# Side-chain replacements in a nanobody against a putative Se/S carrier protein-like domain

The target was a bacterial putative Se/S carrier protein-like domain-containing protein.

Target sequence: MKTTTKECHSTGSYVAIFLSIHYVLKAEQLLKAGGIPLDVVPVPREISGDCGMAITFAPAQLAEVQSILGAADIAIARIFCKEAEGSYREIPWKEQ

Starting nanobody, numbered sequentially along the chain: DVQLQASGGGSVQAGGSLRLSCVASQNLSITVLRGWYRQVPGSQRERVALIYRDYIDYAGSVEGRFTISRDNAKNSIYLQMNNLKPEDSAVYYCRAANSSSYWGQGTQVTVSS

Modelled complex:
């Protein structure tokens, strides 16, 4: 049984991390074409000390984001939930 | 289940053109990602072109030479292949995807020197 929740509270946000800026830009264009409200933001320091960009979107959008990116073979490397209080919790996206 | 029928392959000399077509058995929403892939025996299937609403992307090796398009009224996508090279020889497959992936049967493209 998994010990971590797979969902982000409706008042929080998902923060998706990609392998490179190239993939961030492709994912941004693709998701915008799909009508997904999103922001491109610097990777929060709480998550990683490395410089980088991430995509944020509302929890209600997760299933559609997964469907769109998966169909285009664009992998999310890591995904976090930004909780309402501002903390980050990693979602076990690729457990193996 | 969605059935996809790819056609338009054939033999052509280098520098020539071909136009591939892929017809879906039913109307597909514009929210369904469509694309073309190709495979040479012994290699992994390679993505050639994608179309999703206004988003279009090409493999670097074909950009500028190939054009993907969609005709929603005919439930079809197309691949216009210009300035063909021998390395473009492969079986070409069309794909439709959302939460599931549907593949067409391949159509052979052979480009001779």
């Amino acid at each position: 049984m998994k010990t971590t929740t797979k969902e982000c509270h409706s008042t929080g946000s998902y923060v998706a991390i990609f392998l490179s800026i190239h993939y961030v830009l492709k994912a941004e264009q693709l998701l915008k074409a799909g009508g997904i409200p999103l922001d491109v933001v610097p990777v929060p320091r709480e998550i990683s000390g490395d410089c980088g960009m991430a995509i944020t979107f509302a929890p209600a959008q997760l299933a559609e984001v997964q469907s769109i990116l998966g169909a285009a073979d664009i992998a999310i490397a890591r995904i976090f939930c930004k909780e309402a209080e501002g903390s980050y919790r990693e979602i076990p996206w690729k457990e193996q | 289940d969605v059935q996809l029928q790819a056609s338009g392959g054939g033999s052509v000399q280098a520098g020539g053109s071909l136009r591939l077509s892929c017809v879906a058995s039913q109307n597909l929403s514009i929210t369904v990602l469509r694309g073309w892939y190709r495979q040479v025996p012994g290699s992994q299937r390679e993505r050639v072109a994608l179309i999703y609403r206004d988003y279009i992307d090409y493999a670097g090796s074909v950009e500028g030479r190939f054009t993907i398009s969609r005709d929603n009224a005919k439930n079809s996508i197309y691949l216009q292949m210009n300035n063909l090279k021998p390395e473009d020889s492969a079986v070409y497959y069309c794909r439709a995807a959302n939460s599931s992936s549907y593949w067409g049967q391949g159509t052979q493209v052979t480009v001779s020197s």

Every structure and binding effect described here was computed, and none was measured.

## R95P

The binder's Arg95, in CDR3, formed a salt bridge with the target's Asp73 and a hydrogen bond to the backbone of Ala71. Our model estimated that R95P greatly diminished binding. No reliable bound structure emerged. Proline can make neither interaction and also constrains the backbone, so either effect could explain the loss. The starting design remained the parent.

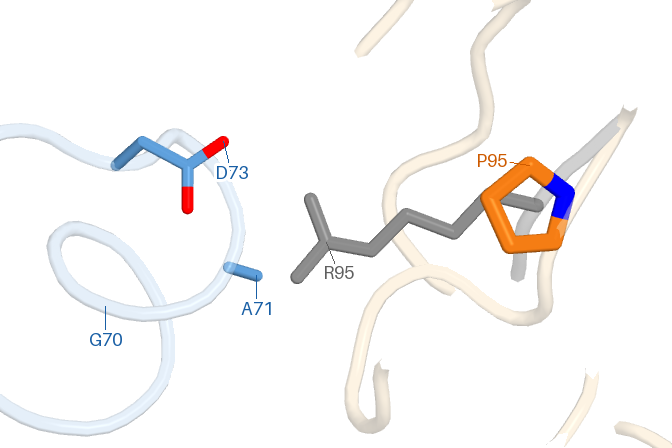
R95P overlaid on the parent's pose near Gly70, Ala71 and Asp73, with the old side chain gray, the new one orange and target residues blue. The close-ups each come from a single predicted structure, whose polar contacts are dashed; the discussion ignores those that don't recur across predictions.

## I30P and L50M

The binder's Ile30, in CDR1, had no persistent target contact, while Leu50, in CDR2, rested against the target's Ala72. The I30P/L50M variant showed improved predicted binding and became the parent.

Pro30 made no lasting contact either, and Met50 only grazed the target's Leu30 and Ala72. The binder's Arg53 also lost its hydrogen bond to the backbone of Ala33. These contacts did not explain the gain. Proline may have stiffened CDR1, but neither replacement was tested alone.

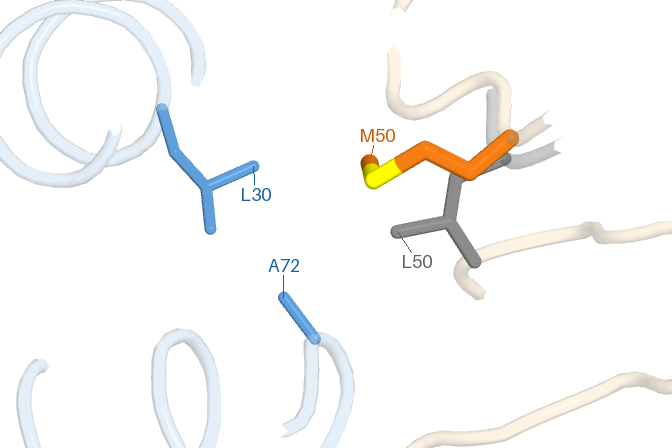
L50M beside the target's Leu30 and Ala72.

## R95W and N98G

This variant replaced two CDR3 residues: Arg95, the partner of the target's Ala71 and Asp73, and Asn98, which lightly touched Ser67 and Ala71. Carrying R95W and N98G, the nanobody was probably a much weaker binder than the parent, which was kept.

The model could not place it with confidence. Tryptophan offers no positive charge for Asp73, and glycine may have loosened the loop. The earlier result with R95P made the missing arginine the likelier cause.

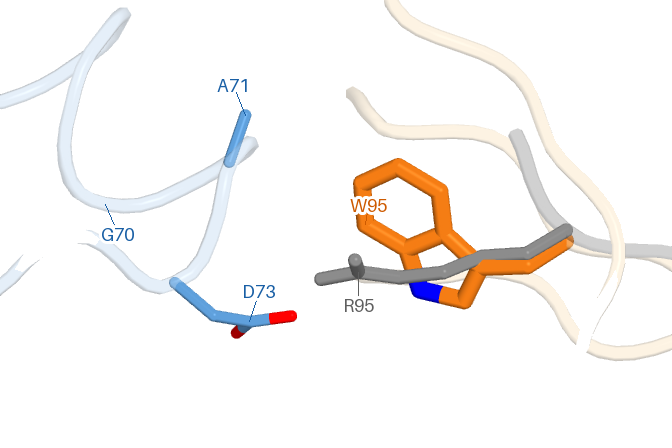
R95W overlaid on the parent's pose near the target's Gly70, Ala71 and Asp73.

## D57P

The binder's Asp57, in CDR2, formed a salt bridge with Lys26 on a target helix. The prediction for D57P was strongly unfavorable, and the replacement was dropped.

The binding geometry became uncertain. Proline removed the negative charge facing Lys26, and because it lacks a backbone NH, it may also have disturbed the local fold.

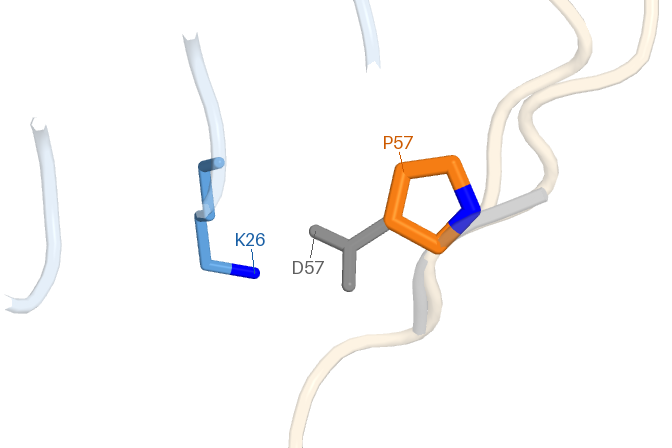
D57P overlaid on the parent's pose beside the target's Lys26.

## L33M and A97L

The binder's Leu33, in CDR1, lay against the target's Ala71 and Ala72, and Ala97, in CDR3, also met Ala71. The model's call for L33M with A97L was that binding fell sharply, so the parent stood.

No dependable pose was found. Alanines allow a partner to approach a helix very closely, and two longer side chains may have crowded this spot. This pair alone could not show which mattered more.

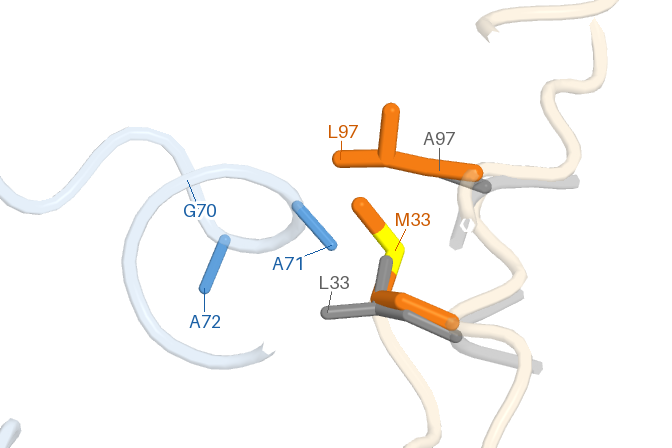
L33M and A97L overlaid on the parent's pose near the target's Gly70, Ala71 and Ala72.

## L33G and N98F

Here the binder's Leu33, which covered the target's Ala71 and Ala72, was replaced along with Asn98, at the edge of Ser67 and Ala71. Our model estimated that L33G and N98F together weakened binding severely. Neither was kept.

The complex was again poorly defined. Glycine presumably gave up the hydrophobic contact with the alanines, while a rigid phenyl ring may have fitted badly near Ser67.

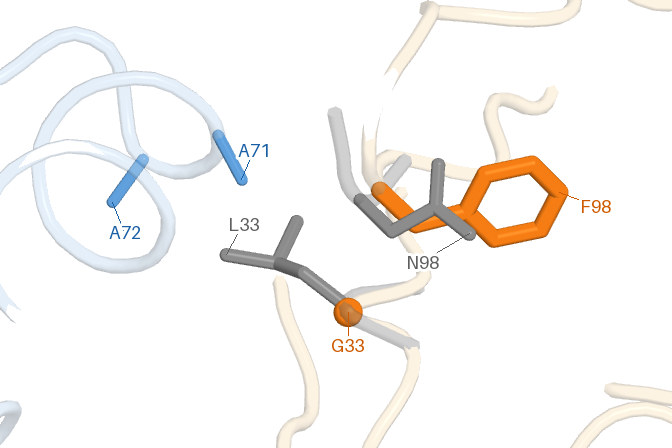
L33G and N98F overlaid on the parent's pose near the target's Ala71 and Ala72.

## Y55Q and R95N

The binder's Tyr55, in CDR2, leaned on the target's Gln29 and Leu30, while Arg95 engaged Ala71 and Asp73. The Y55Q/R95N variant showed greatly reduced predicted binding and was discarded.

It had no convincing docked position. Glutamine lacks tyrosine's broad packing face, and asparagine is neutral and much shorter than arginine. Either replacement could have been enough to cause the loss.

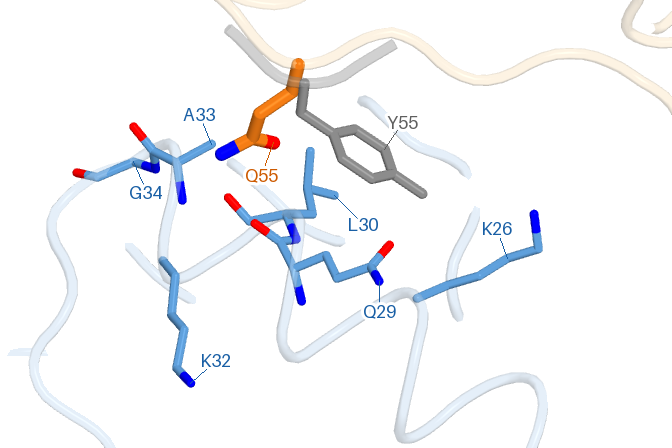
Y55Q overlaid on the parent's pose near target residues including Gln29 and Leu30.

## A97L

The methyl group of the binder's Ala97 touched the target's Ala71, and this time it was the only side chain replaced. With A97L, the nanobody was expected to bind far more weakly than the parent, which stayed in place.

The model found no trustworthy arrangement, probably because leucine had too little room against the helix. A97L was therefore sufficient to account for the earlier loss with L33M, leaving the effect of Met33 unknown.

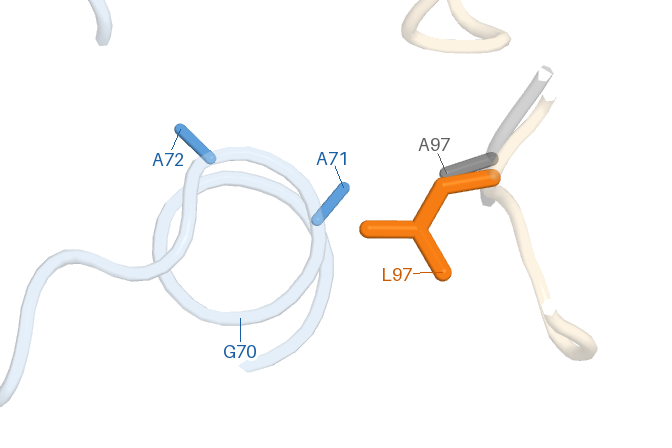
A97L overlaid on the parent's pose near the target's Gly70, Ala71 and Ala72.

## Y52L and R53S

In the binder's CDR2, Tyr52 spanned the target's Leu30, Ala33, Gly34 and Ile68, and Arg53 lay against Gly34. Y52L with R53S was computed to be highly unfavorable and was not carried forward.

No pose could be assigned with confidence. Both replacements shrank the side chain, so they plausibly left this largely nonpolar patch poorly covered. Their separate contributions were unresolved.

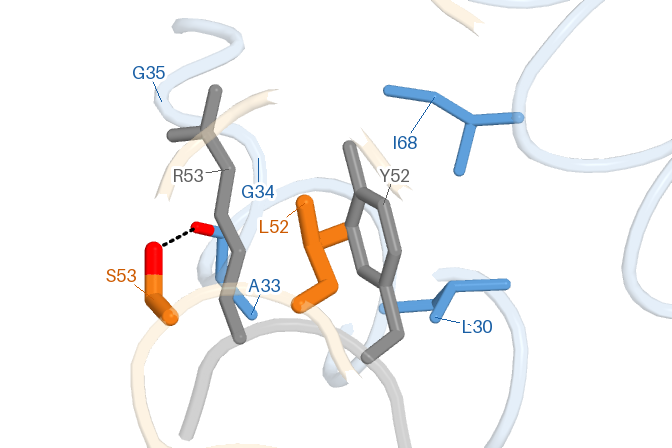
Y52L and R53S near the target's Leu30, Ala33, Gly34 and Ile68.

## Y55T and N98L

This variant replaced the binder's Tyr55, which contacted the target's Gln29 and Leu30, and Asn98, which brushed Ser67 and Ala71. The call for Y55T with N98L was a steep drop in predicted binding, and the parent was retained.

The bound structure was unreliable. Threonine probably could not cover the surface that the ring had covered, and leucine offered no hydrogen bond to Ser67. As with Y55Q, the second replacement prevented a firm conclusion about Tyr55.

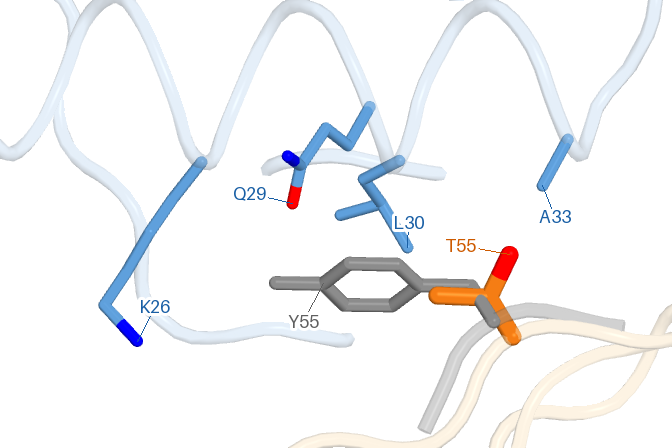
Y55T overlaid on the parent's pose near the target's Lys26, Gln29, Leu30 and Ala33.

## R95P on the current parent

R95P was now made in the design carrying Pro30 and Met50, where Arg95 still bonded to the target's Ala71 and Asp73. Our model estimated that it again cut binding drastically, and it was rejected.

Once more, no credible complex formed in the model. The two inherited replacements evidently did not compensate for a proline at this position.

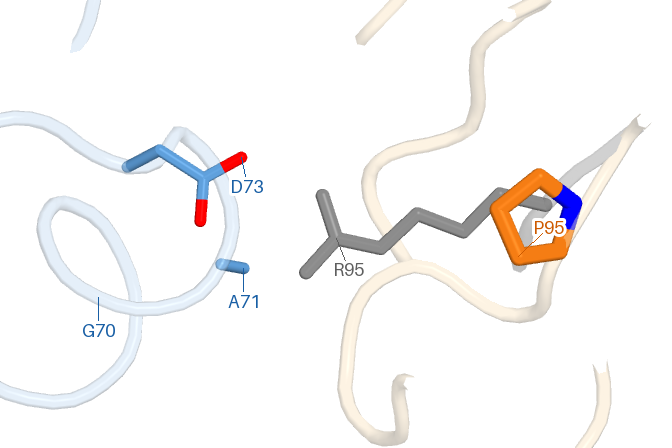
R95P overlaid on the current parent's pose near the target's Gly70, Ala71 and Asp73.

## L33V

The binder's Leu33 still sat against the target's Ala71 and Ala72. The L33V variant showed stronger predicted binding and became the parent.

Val33 contacted only Ala71, while the binder's Met50 now settled onto Ala72. The shorter side chain may have let the surfaces fit together more closely while keeping a hydrophobic contact that glycine could not supply. Because it was made alone, this replacement could be credited with the gain.

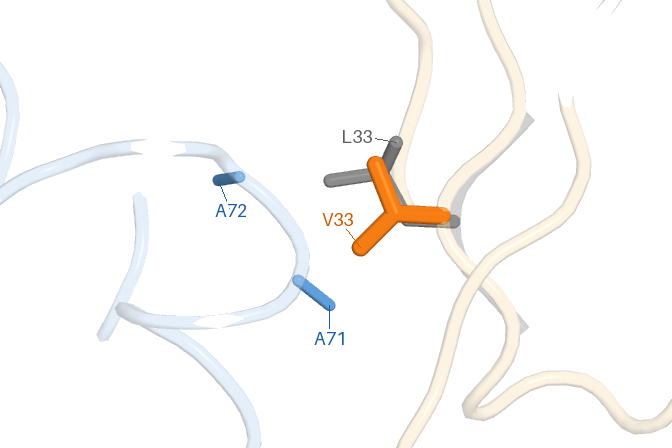
L33V beside the target's Ala71 and Ala72.

## Y52F and R53Y

The binder's Tyr52 covered the target's Leu30, Ala33, Gly34 and Ile68, whereas Arg53 by now only skimmed Ala33 and Gly34. Carrying Y52F and R53Y, the nanobody was probably a stronger binder than the parent, and both replacements were kept.

Phe52 retained the same partners, suggesting that the hydroxyl was dispensable. Tyr53 packed against Ala33 and Gly34, where tiny side chains leave a flat surface suited to a ring. That added packing was a plausible source of the gain, although it was not isolated.

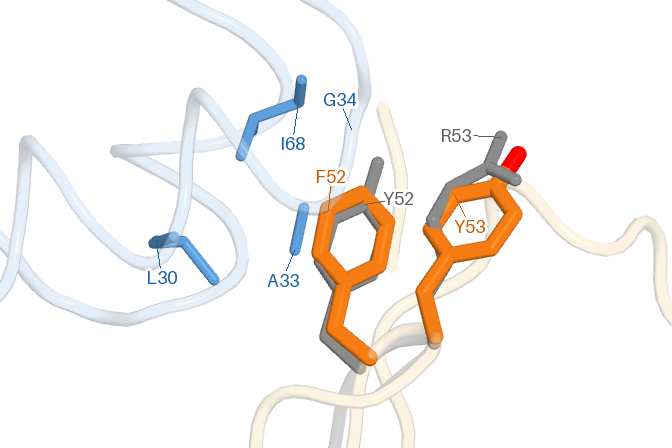
Y52F and R53Y near the target's Leu30, Ala33, Gly34 and Ile68.

## Y53S and N98S

Serine replaced both the binder's Tyr53, which lay over the target's Ala33 and Gly34, and Asn98, which grazed Ser67 and Ala71. The prediction for Y53S with N98S was markedly unfavorable, so the parent was unchanged.

Ser53 touched Ala33 and hydrogen-bonded to its backbone but no longer covered Gly34. Ser98 made the same faint contacts as asparagine. The likeliest reading was that a new hydrogen bond could not repay the loss of the ring, though N98S may have contributed.

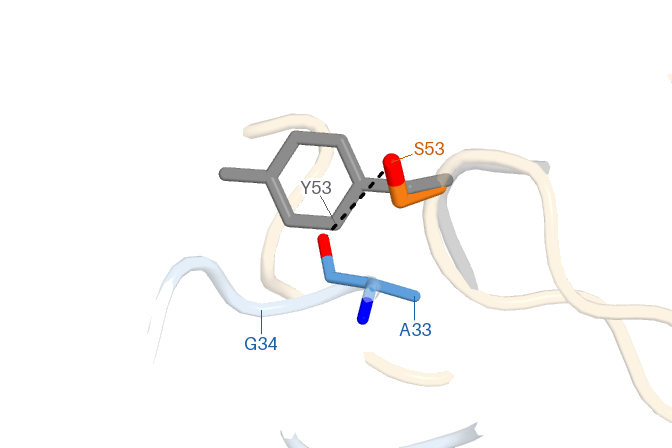
Y53S beside the target's Ala33 and Gly34.

## F52W and D54A

The binder's Phe52 occupied the patch formed by the target's Leu30, Ala33, Gly34 and Ile68, and Asp54, also in CDR2, made marginal contact with Ala33. The model's call for F52W with D54A was that binding went far down. Both were dropped.

The model did not settle on a pose. Tryptophan may have been too large for a site that accepted a single ring, or Asp54 may have helped shape the CDR2 turn.

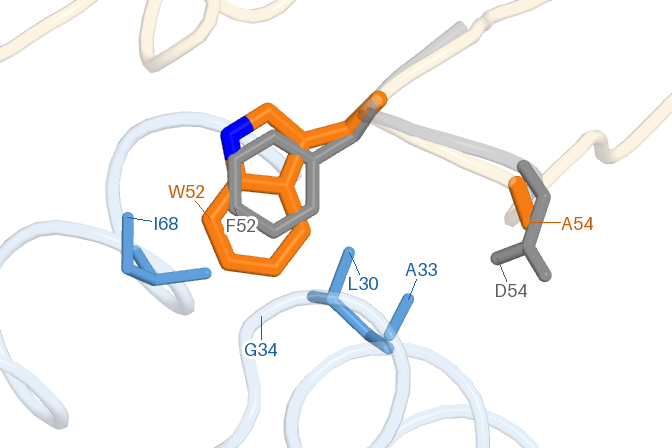
F52W and D54A near the target's Leu30, Ala33, Gly34 and Ile68.

## M50L and N98R

The binder's Met50 rested on the target's Ala72, and Asn98 remained in slight contact with Ser67 and Ala71. Our model estimated that M50L with N98R boosted binding, and both were adopted.

The restored Leu50 kept the Ala72 contact. Arg98 formed a salt bridge with the target's Glu64, hydrogen-bonded to Ser67 and packed along Ser67 and Ile68. The binder's Asp57 also gained packing against Lys26. Arginine combines reach with positive charge, which the glycine, phenylalanine, leucine and serine tried here lacked. It probably drove the gain, although M50L came with it.

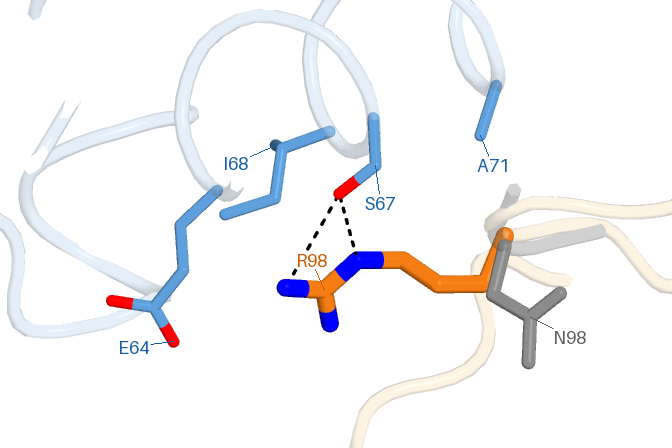
N98R near the target's Glu64, Ser67, Ile68 and Ala71.

## The resulting design

That variant was the best overall, with a confidently modelled interface and far better predicted binding than the start. It carried I30P, L33V, Y52F, R53Y and N98R.

Final sequence: DVQLQASGGGSVQAGGSLRLSCVASQNLSPTVVRGWYRQVPGSQRERVALIFYDYIDYAGSVEGRFTISRDNAKNSIYLQMNNLKPEDSAVYYCRAARSSSYWGQGTQVTVSS

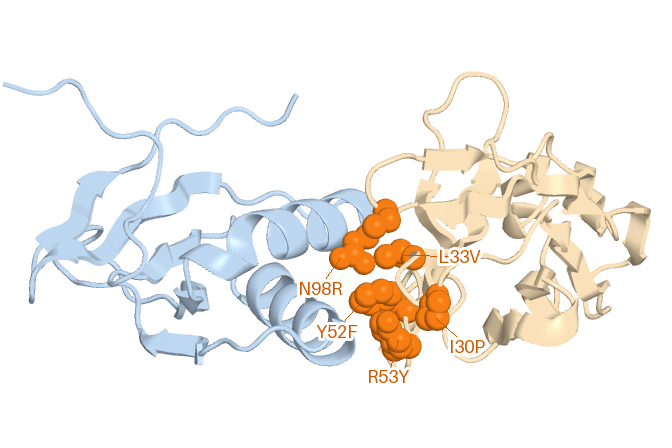
The whole final complex, with the target pale blue, the binder pale orange and side chains that differ from the start as orange spheres.

## What this target wants from a binder

The predictions favored a nonpolar center bordered by complementary charges. In the binder's CDR2, they favored phenylalanine at 52 over the target's Leu30, Ala33, Gly34 and Ile68, tyrosine at 53 over Ala33 and Gly34, and tyrosine at 55 against Gln29 and Leu30. The target's Ala71 suited the compact Val33 and Ala97, while Ala72 accepted leucine or methionine at binder position 50.

Around that center, the favored pairs were the binder's Asp57 with Lys26, Arg95 with Asp73, and Arg98 with Glu64. Two framework residues, never varied, also served the target's Asp73 in the final model: Tyr37 through a hydrogen bond and Arg47 through a salt bridge.

The clearest replacements to avoid, each predicted to be very costly alone, were proline at 57 or 95 and leucine at 97. Paired replacements also argued, less conclusively, against other substitutes for Arg95, glycine at 33, leucine or tryptophan at 52, serine at 53, and loss of the ring at 55.